# Antibody recognition of a BrnT family toxin

The target was a BrnT family toxin from Alphaproteobacteria.

Target sequence: MAIVFDPEKNAHNIATRGISFEEAAAFDWSASSIGRDLRRDYGEDRYIAVGPIRDRLHVLVFTIRGADIRVISLRRANDREQAAHAEKARPLSDR

Starting antibody Fv, numbered sequentially along each chain: VH: QVQLVQSGAEVKKPGSSVKVSCKASGYTSNHYGDSWVRQAPGQGLEYLGYIMPLFDYINYNDKFKGRVTITADKSTSTAYMELSSLRSEDTAVYYCARHRLFTPDSGLSVWGQGTMVTVSS VL: DVVMTQSPLSLPVTLGQPASISCRSSQSLLESNGDNYLYWFQQRPGQSPRRLIYKASNRDSGVPDRFSGSGSGTDFTLKISRVEAEDVGVYYCMQTVEGPFTFGQGTKLEIK

Predicted complex (target, then binder):
């Protein structure tokens, strides 16, 4: 499976966030949480993954097309998302 | 290096269901997708769907979406395909095939030996 | 669905002669990363399919160098430079650019 994306959307993401969609290749899926993106009716199934790229937590919005991950959006996680990710990592016995 | 070993042949009556297993052995990782493909006698290859356990993602061919259920057990590296409401035209050899994720050489690189399913009254 | 059309469907060949199989897709298989998501498989009589070529032109390990793949976009070709007896079987092209994955109808290669 390859990482694919719309070059114009990538250029916009670089211009507004300083992050290339190519960075998704370094996304740590084993340390991520993945869920459906139900915020809107997009006419397609979209997914949100929260996980590290190197040592920084990121939010990756993507769809699956054929055998590929198609990147829709990539950004750094905000404080609320970082806190939620940390709570999921805490053992249930500590809650 | 990876080998896919499927469950044995099945003889079924119309209206019943069949569940075929596909177990991976050798080098394994969770970065894979497993596809199910069938071949009726003397016919070509027909895709049923695939599963990517890493994402809890399943894609079905719409032709079979109402009758095919694809699952996986990550702990045993085993995929399953269940076909319900069997008809005689479902008589075929059923294959599992694997592709690796995040590599340049993806696309059904390893195939199981096939499982013959015969539907007859 | 992406329609994959193979030509010819039956290919009788004299031993030692070249063979050529065409595969055309109803839409481009070329992705933004520069790859063509087109694959070639060989199915010998009584056996499971075996991948020969991945991403249009890359030969799998252990596949003899008499097999080569070429093409881009919607038109692809599998060539066998000198057909051997062990090459008898059915050859399929397949796309993975879009689900459901789809195969060509198959090309049956036979020795004359």
């Amino acid at each position: 499976m390859a990482i694919v994306f719309d070059p114009e959307k990538n250029a916009h993401n670089i211009a507004t966030r300083g992050i290339s969609f190519e960075e998704a290749a370094a996304f740590d899926w084993s340390a991520s949480s993945i869920g459906r993106d139900l915020r809107r009716d997009y006419g397609e199934d979209r997914y949100i993954a929260v996980g590290p790229i190197r040592d920084r937590l990121h939010v990756l919005v993507f769809t699956i097309r054929g055998a590929d991950i198609r990147v829709i959006s990539l950004r750094r996680a905000n404080d609320r998302e970082q806190a939620a990710h940390a709570e999921k990592a805490r053992p249930l016995s500590d809650r | 290096q990876v080998q896919l070993v499927q469950s044995g042949a099945e003889v079924k009556k119309p209206g019943s269901s069949v569940k075929v297993s596909c177990k991976a052995s050798g080098y394994t990782s969770n970065h894979y997708g497993d596809s199910w493909v069938r071949q009726a006698p003397g016919q070509g290859l027909e895709y049923l769907g695939y599963i990517m356990p890493l994402f809890d993602y399943i894609n079905y061919n719409d032709k079979f979406k109402g009758r095919v259920t694809i699952t996986a057990d990550k702990s045993t590296s085993t995929a399953y395909m269940e076909l319900s409401s069997l008809r005689s035209e479902d008589t075929a050899v059923y294959y599992c095939a694997r592709h690796r994720l995040f590599t340049p050489d993806s696309g059904l690189s390893v195939w199981g030996q096939g499982t013959m399913v015969t539907v007859s009254s | 669905d992406v329609v994959m059309t193979q030509s010819p469907l039956s290919l009788p060949v004299t031993l030692g002669q070249p063979a050529s199989i065409s595969c055309r897709s109803s839409q481009s298989l070329l992705e933004s990363n520069g790859d063509n998501y087109l694959y070639w498989f060989q199915q010998r009589p009584g056996q499971s399919p075996r991948r020969l070529i991945y991403k249009a032109s890359n030969r799998d390990s252990g596949v003899p160098d008499r097999f080569s793949g070429s093409g881009s976009g919607t038109d692809f070709t599998l060539k066998i430079s000198r057909v051997e007896a062990e090459d008898v079987g059915v050859y399929y092209c397949m796309q993975t650019v879009e689900g459901p994955f789809t195969f060509g109808q198959g090309t049956k290669l036979e020795i004359k």

All structures, and all judgments of whether binding rose, fell or held, were computed rather than measured.

## The target's Gly66, Ala67 and Asp68

Round 1 combined heavy-chain p.Met52Gln with light-chain p.Phe101Leu. The methionine had rested against target Met1 and Ile64, and the phenylalanine against target Gly66 and Ala67. Against the starting design, the pair lost heavily on predicted binding. No reliable bound arrangement emerged. Both substitutions plausibly weakened nonpolar packing, but their effects could not be separated.

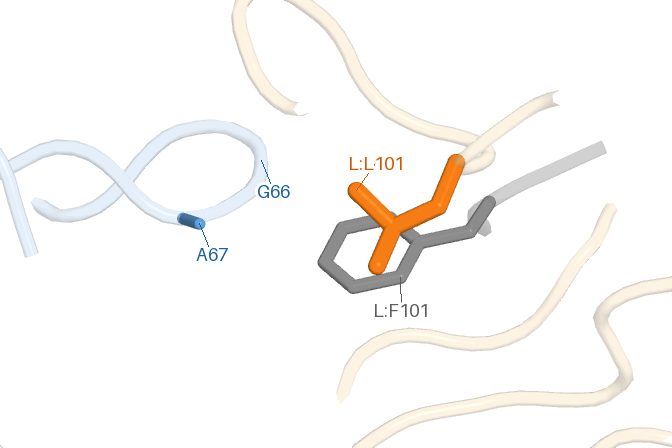
Light-chain p.Phe101Leu beside target Gly66 and Ala67, with the old side chain gray, the new one orange and target residues blue. Throughout, dashed lines are the polar contacts of just the one model drawn; the discussion ignores those that don't recur across predictions.

Round 2 tested light-chain p.Glu31Tyr, replacing a glutamate that touched target Val4 and lay near the like charge of target Asp68. Predicted binding deteriorated sharply from the start. The complex could not be modelled with confidence, so no contacts explained the loss. Any relief from charge repulsion was apparently outweighed, perhaps by the bulk of the ring.

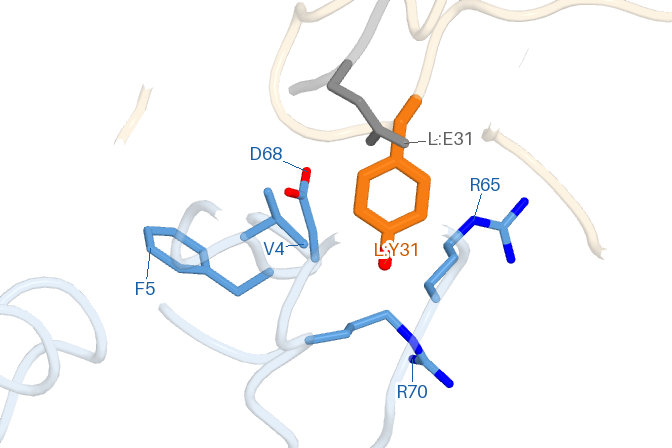
Light-chain p.Glu31Tyr with target Val4, Asp68 and Arg70.

Round 3 introduced light-chain p.Tyr37Lys, where the tyrosine had packed against target Asp68 and hydrogen-bonded to it. The substitution was predicted to be favorable for binding and was carried forward. The lysine formed a salt bridge with Asp68, suggesting that a positive charge suited this carboxylate better than a neutral hydroxyl did. Elsewhere, heavy-chain Ser106 gained a hydrogen bond to the backbone of target Met1, while light-chain Thr96 lost its backbone bond to target Ala67.

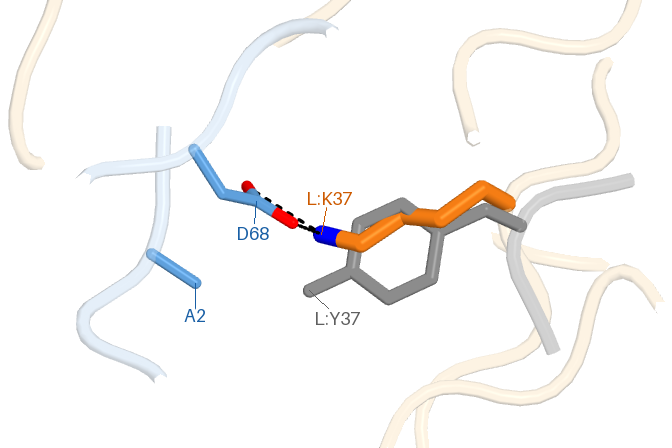
Light-chain p.Tyr37Lys with target Ala2 and Asp68.

## The target's strands and amino terminus

Round 4 joined heavy-chain p.Tyr57His/p.Arg100Pro/p.Ser106Thr to light-chain p.Thr96Asp. Tyr57 had lain against target Tyr47 and Ile64, Arg100 had no stable contact, Ser106 bonded to target Met1, and Thr96 grazed target Gly66 and Ala67. Calculations indicated that the set favored complex formation, making this the best design so far.

His57 kept the packing and added a hydrogen bond to target Tyr47. Thr106 packed against target Met1, which Pro100 only brushed. Asp96 settled against target Ala67 and restored the backbone bond, while heavy-chain Tyr50 and Met52 gained packing on target Gly66 and Ala67, respectively. A closer fit around this loop may have helped, although no single substitution could be credited.

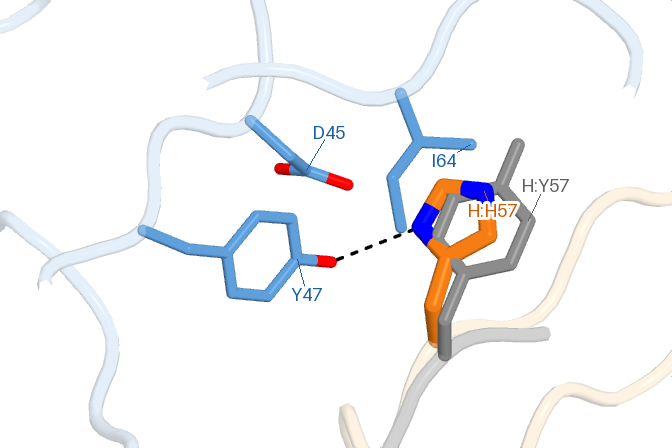
Heavy-chain p.Tyr57His with target Asp45, Tyr47 and Ile64.

Round 5 made light-chain p.Val97Ile at a CDR-L3 position that only skimmed target Arg65 and Gly66. It had no appreciable effect on predicted binding, and valine stayed. The isoleucine made equally faint contact, so its extra carbon probably found little to pack against.

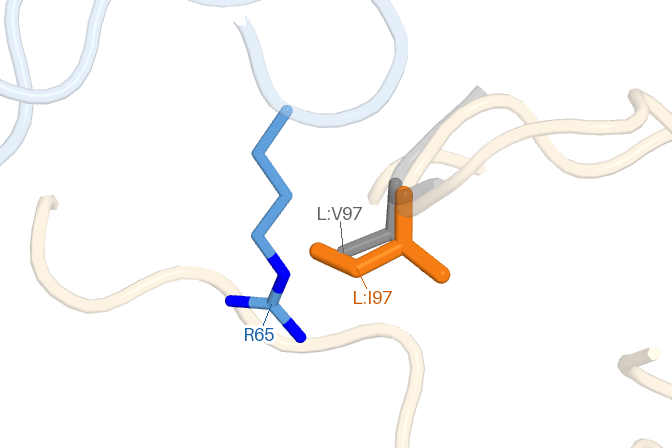
Light-chain p.Val97Ile near target Arg65.

Round 6 tested light-chain p.Glu31Asp. By then the glutamate, still beside target Val4 and Asp68, also formed a salt bridge with target Arg70. Against the best design so far, the substitution lost on predicted binding and was dropped. Aspartate kept the Val4 contact and the unfavorable proximity to Asp68 but lacked the bridge, probably because it was too short. Light-chain Asn33 gained a hydrogen bond to the backbone of target Ile3, while heavy-chain Leu54 lost its packing on target Trp29.

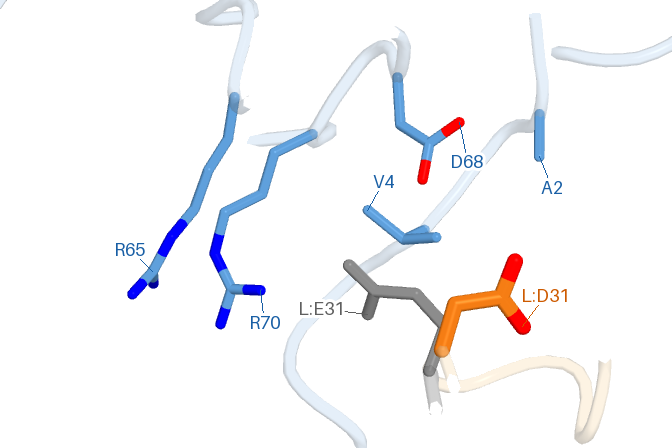
Light-chain p.Glu31Asp with target Val4, Asp68 and Arg70.

## Where both chains meet the target's Ala67

Round 7 introduced heavy-chain p.Gly33Leu/p.Asp34Asn in CDR-H1, where neither original residue had a lasting contact with the target. Predicted binding improved over the best design so far, and both were retained. Leu33 reached target Ala67, whereas Asn34 made no persistent contact. The added nonpolar packing was the more visible explanation, but removing the charge at position 34 could have helped indirectly.

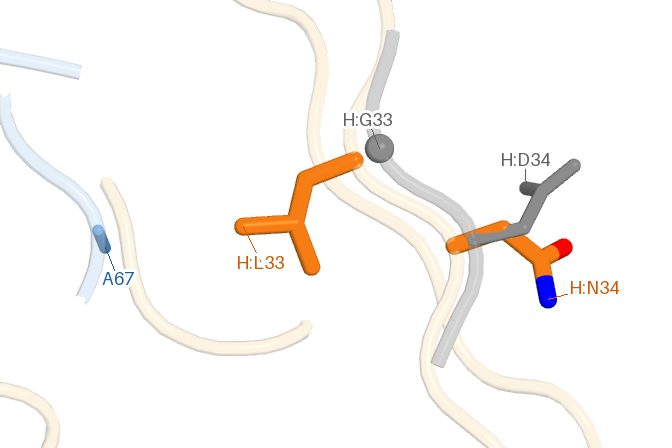
Heavy-chain p.Gly33Leu/p.Asp34Asn with target Ala67.

Round 8 made light-chain p.Asp35Trp/p.Lys37His/p.Glu98Asp/p.Phe101Leu. Asp35 and Glu98 had lightly touched target Ala2 and Gly66, respectively; Lys37 paired with target Asp68, and Phe101 covered target Gly66 and Ala67. The combination was computed to be strongly unfavorable for binding and was discarded.

Trp35 packed against target Ala2, but His37 scarcely reached target Asp68, and neither Asp98 nor Leu101 held a contact. Heavy-chain Leu33, Tyr50 and Met52 also lost packing on the target's Gly66–Ala67 loop. Losing the salt bridge and loosening this enclosure probably outweighed the new contact.

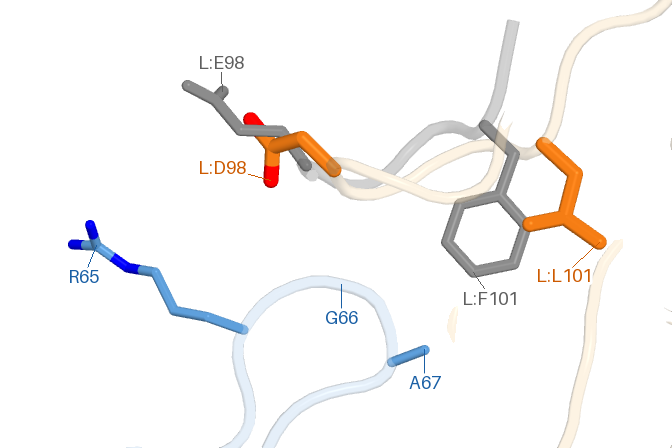
Light-chain p.Glu98Asp/p.Phe101Leu with target Arg65, Gly66 and Ala67.

## The surface around the target's Trp29

Round 9 tested heavy-chain p.His31Arg, replacing a histidine that just reached target Ser30. Predicted binding was essentially unchanged, and histidine was kept. The arginine lay against target Trp29 and Ser30, while heavy-chain Thr106 lost its packing on target Met1. The gain and the loss may have cancelled.

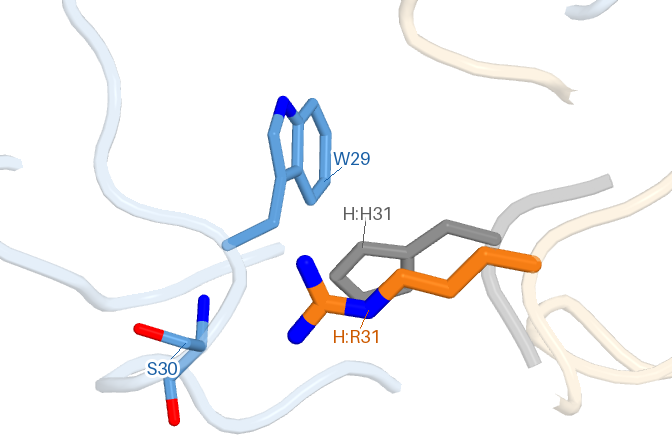
Heavy-chain p.His31Arg with target Trp29 and Ser30.

Round 10 combined heavy-chain p.Tyr50Ser/p.Leu54Arg/p.Thr106Val with light-chain p.Glu98Asn. Tyr50 had packed against target Gly66 and hydrogen-bonded to its backbone, Leu54 touched target Trp29 and Ile34, Thr106 met target Met1, and Glu98 grazed Gly66. Against the best design so far, the set was predicted to lose by a wide margin and was not kept.

Arg54 hydrogen-bonded to target Trp29 and Ser32 and still touched Ile34, while Val106 preserved the Met1 contact. However, Ser50 and Asn98 had no stable partners, and heavy-chain Leu33 and light-chain Asp96 lost their hold on target Ala67. The new polar bonds apparently could not compensate for releasing the loop.

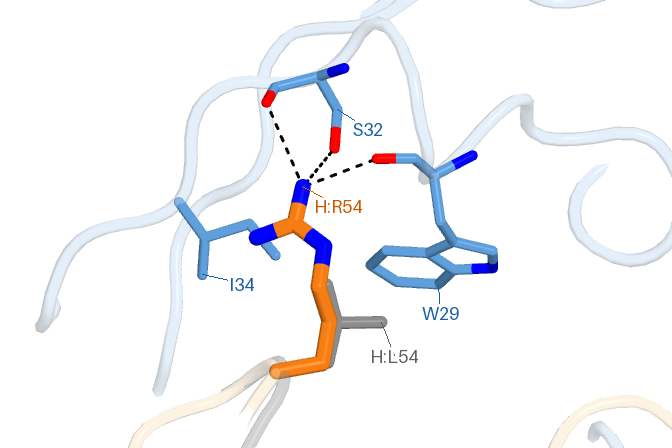
Heavy-chain p.Leu54Arg with target Trp29, Ser32 and Ile34.

## The CDR-L3 edge

Round 11 introduced light-chain p.Phe101Tyr, adding a hydroxyl to the ring that covered target Gly66 and Ala67. Calculations indicated that this disfavored complex formation, so phenylalanine remained. The tyrosine hydrogen-bonded to the Gly66 backbone but no longer packed against Ala67. Heavy-chain Tyr50 lost packing on Gly66, as did heavy-chain Met52 and Thr106 on target Met1. Accommodating the hydroxyl may have shifted the target at a cost greater than the bond repaid.

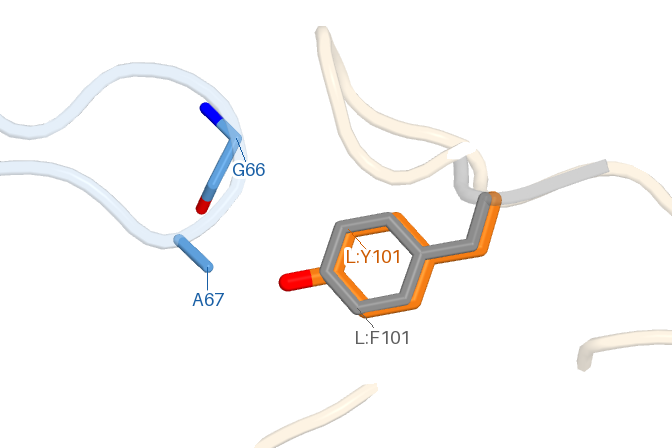
Light-chain p.Phe101Tyr with target Gly66 and Ala67.

Round 12 tested light-chain p.Val97Thr, where valine remained in marginal contact with target Arg65 and Gly66. The substitution left predicted binding about the same and was not adopted. Threonine was just as peripheral, suggesting that modest changes in polarity, like those in size, mattered little here.

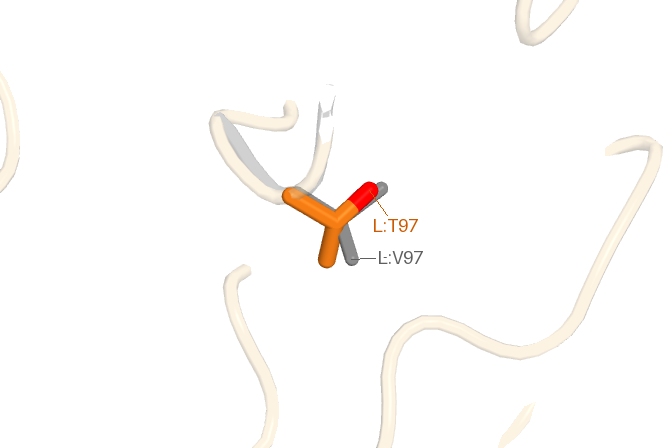
Light-chain p.Val97Thr, with no target residue near enough to be drawn.

Round 13 made light-chain p.Asp96Tyr. The aspartate had packed against target Ala67 and shared a backbone hydrogen bond with it. The variant tied with the best design so far on predicted binding, and aspartate stayed. Tyrosine kept the packing without the bond. Heavy-chain His31 gained contact with target Trp29, while heavy-chain Tyr50 lost packing on target Gly66, as did heavy-chain Phe102 and Thr106 on target Met1. These contacts did not readily explain the tie.

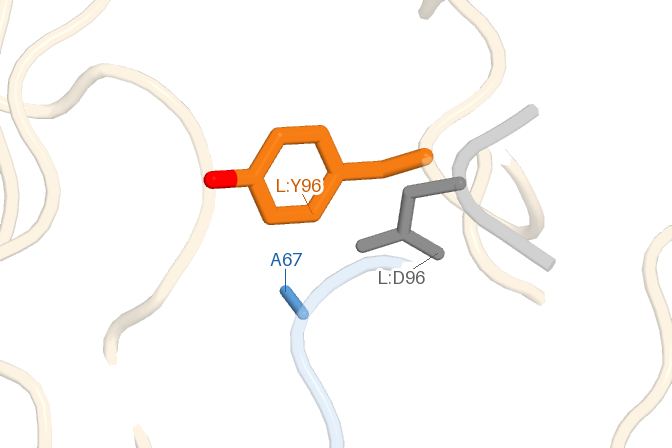
Light-chain p.Asp96Tyr with target Ala67.

## CDR-H2 and the target's hydrophobic patch

Round 14 joined heavy-chain p.Tyr50Phe/p.Phe55Tyr/p.Thr106Phe to light-chain p.Gly99Asn. Tyr50 had bonded to target Gly66, which Gly99 only brushed, and Thr106 touched target Met1. Phe55 sat among target Met1, Trp29, Ile34, Phe62, Ile64 and Ile69. Predicted binding deteriorated greatly versus the best design so far, and the set was rejected.

Phe50 lacked the hydrogen bond and, like Asn99, merely grazed target Gly66. Tyr55 lost target Met1 and Ile69. Phe106 reached target Ala67 as well as Met1, but heavy-chain Leu33 lost its packing on Ala67 and light-chain Asp96 its bond to it. Heavy-chain His31 and Asp56 gained contacts with target Trp29 and Arg36, respectively. Removing a bonded hydroxyl and placing another in a nonpolar patch were plausible causes, though neither was isolated.

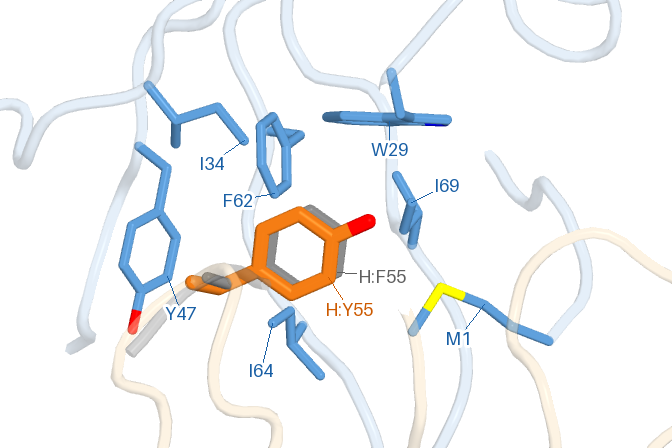
Heavy-chain p.Phe55Tyr among target Met1, Trp29, Ile34, Tyr47, Phe62, Ile64 and Ile69.

Round 15 tested heavy-chain p.Met52Val, shortening a side chain that spanned target Met1, Ile64 and Ala67. It was predicted to be neutral for binding, and methionine was retained. Valine touched only Met1, on which heavy-chain Phe55 and Phe102 no longer packed. The contacts did not account for the tie, which suggested that methionine's full reach was dispensable.

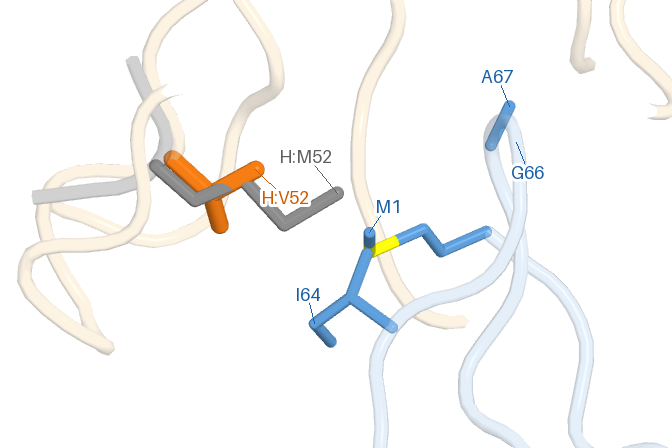
Heavy-chain p.Met52Val with target Met1, Ile64, Gly66 and Ala67.

## The interface as a whole

The best design overall came from round 7 and carried heavy-chain p.Gly33Leu/p.Asp34Asn/p.Tyr57His/p.Arg100Pro/p.Ser106Thr and light-chain p.Tyr37Lys/p.Thr96Asp. Its predicted binding was far better than that of the starting design, with moderate confidence in the modelled interface.

Final sequence: VH: QVQLVQSGAEVKKPGSSVKVSCKASGYTSNHYLNSWVRQAPGQGLEYLGYIMPLFDHINYNDKFKGRVTITADKSTSTAYMELSSLRSEDTAVYYCARHPLFTPDTGLSVWGQGTMVTVSS VL: DVVMTQSPLSLPVTLGQPASISCRSSQSLLESNGDNKLYWFQQRPGQSPRRLIYKASNRDSGVPDRFSGSGSGTDFTLKISRVEAEDVGVYYCMQDVEGPFTFGQGTKLEIK

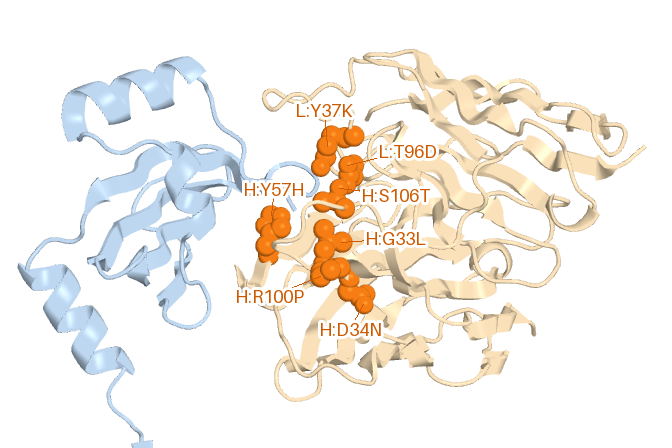
The final complex, with the target pale blue, the antibody pale orange and side chains differing from the start as orange spheres.

The predictions favored enclosing the target's Gly66–Ala67 loop with a phenylalanine at light-chain 101, a hydrogen-bonding tyrosine at heavy-chain 50 and a leucine at heavy-chain 33, the last introduced together with Asn34. They also favored complementary charges of sufficient reach: light-chain Lys37 for target Asp68 and light-chain Glu31 for target Arg70. In the preferred model, nonpolar heavy-chain Leu54, Phe55, Leu101 and Phe102 covered the patch around target Met1 and Trp29, and heavy-chain His57 bonded to target Tyr47, although none was tested alone.

Heavy-chain positions 31 and 52 and light-chain positions 96 and 97 tolerated the single substitutions tried. The predictions argued against a shorter or aromatic residue at light-chain 31, a hydroxyl on the ring at light-chain 101, and combinations that gained contacts elsewhere while loosening the hold on the target's Gly66–Ala67 loop.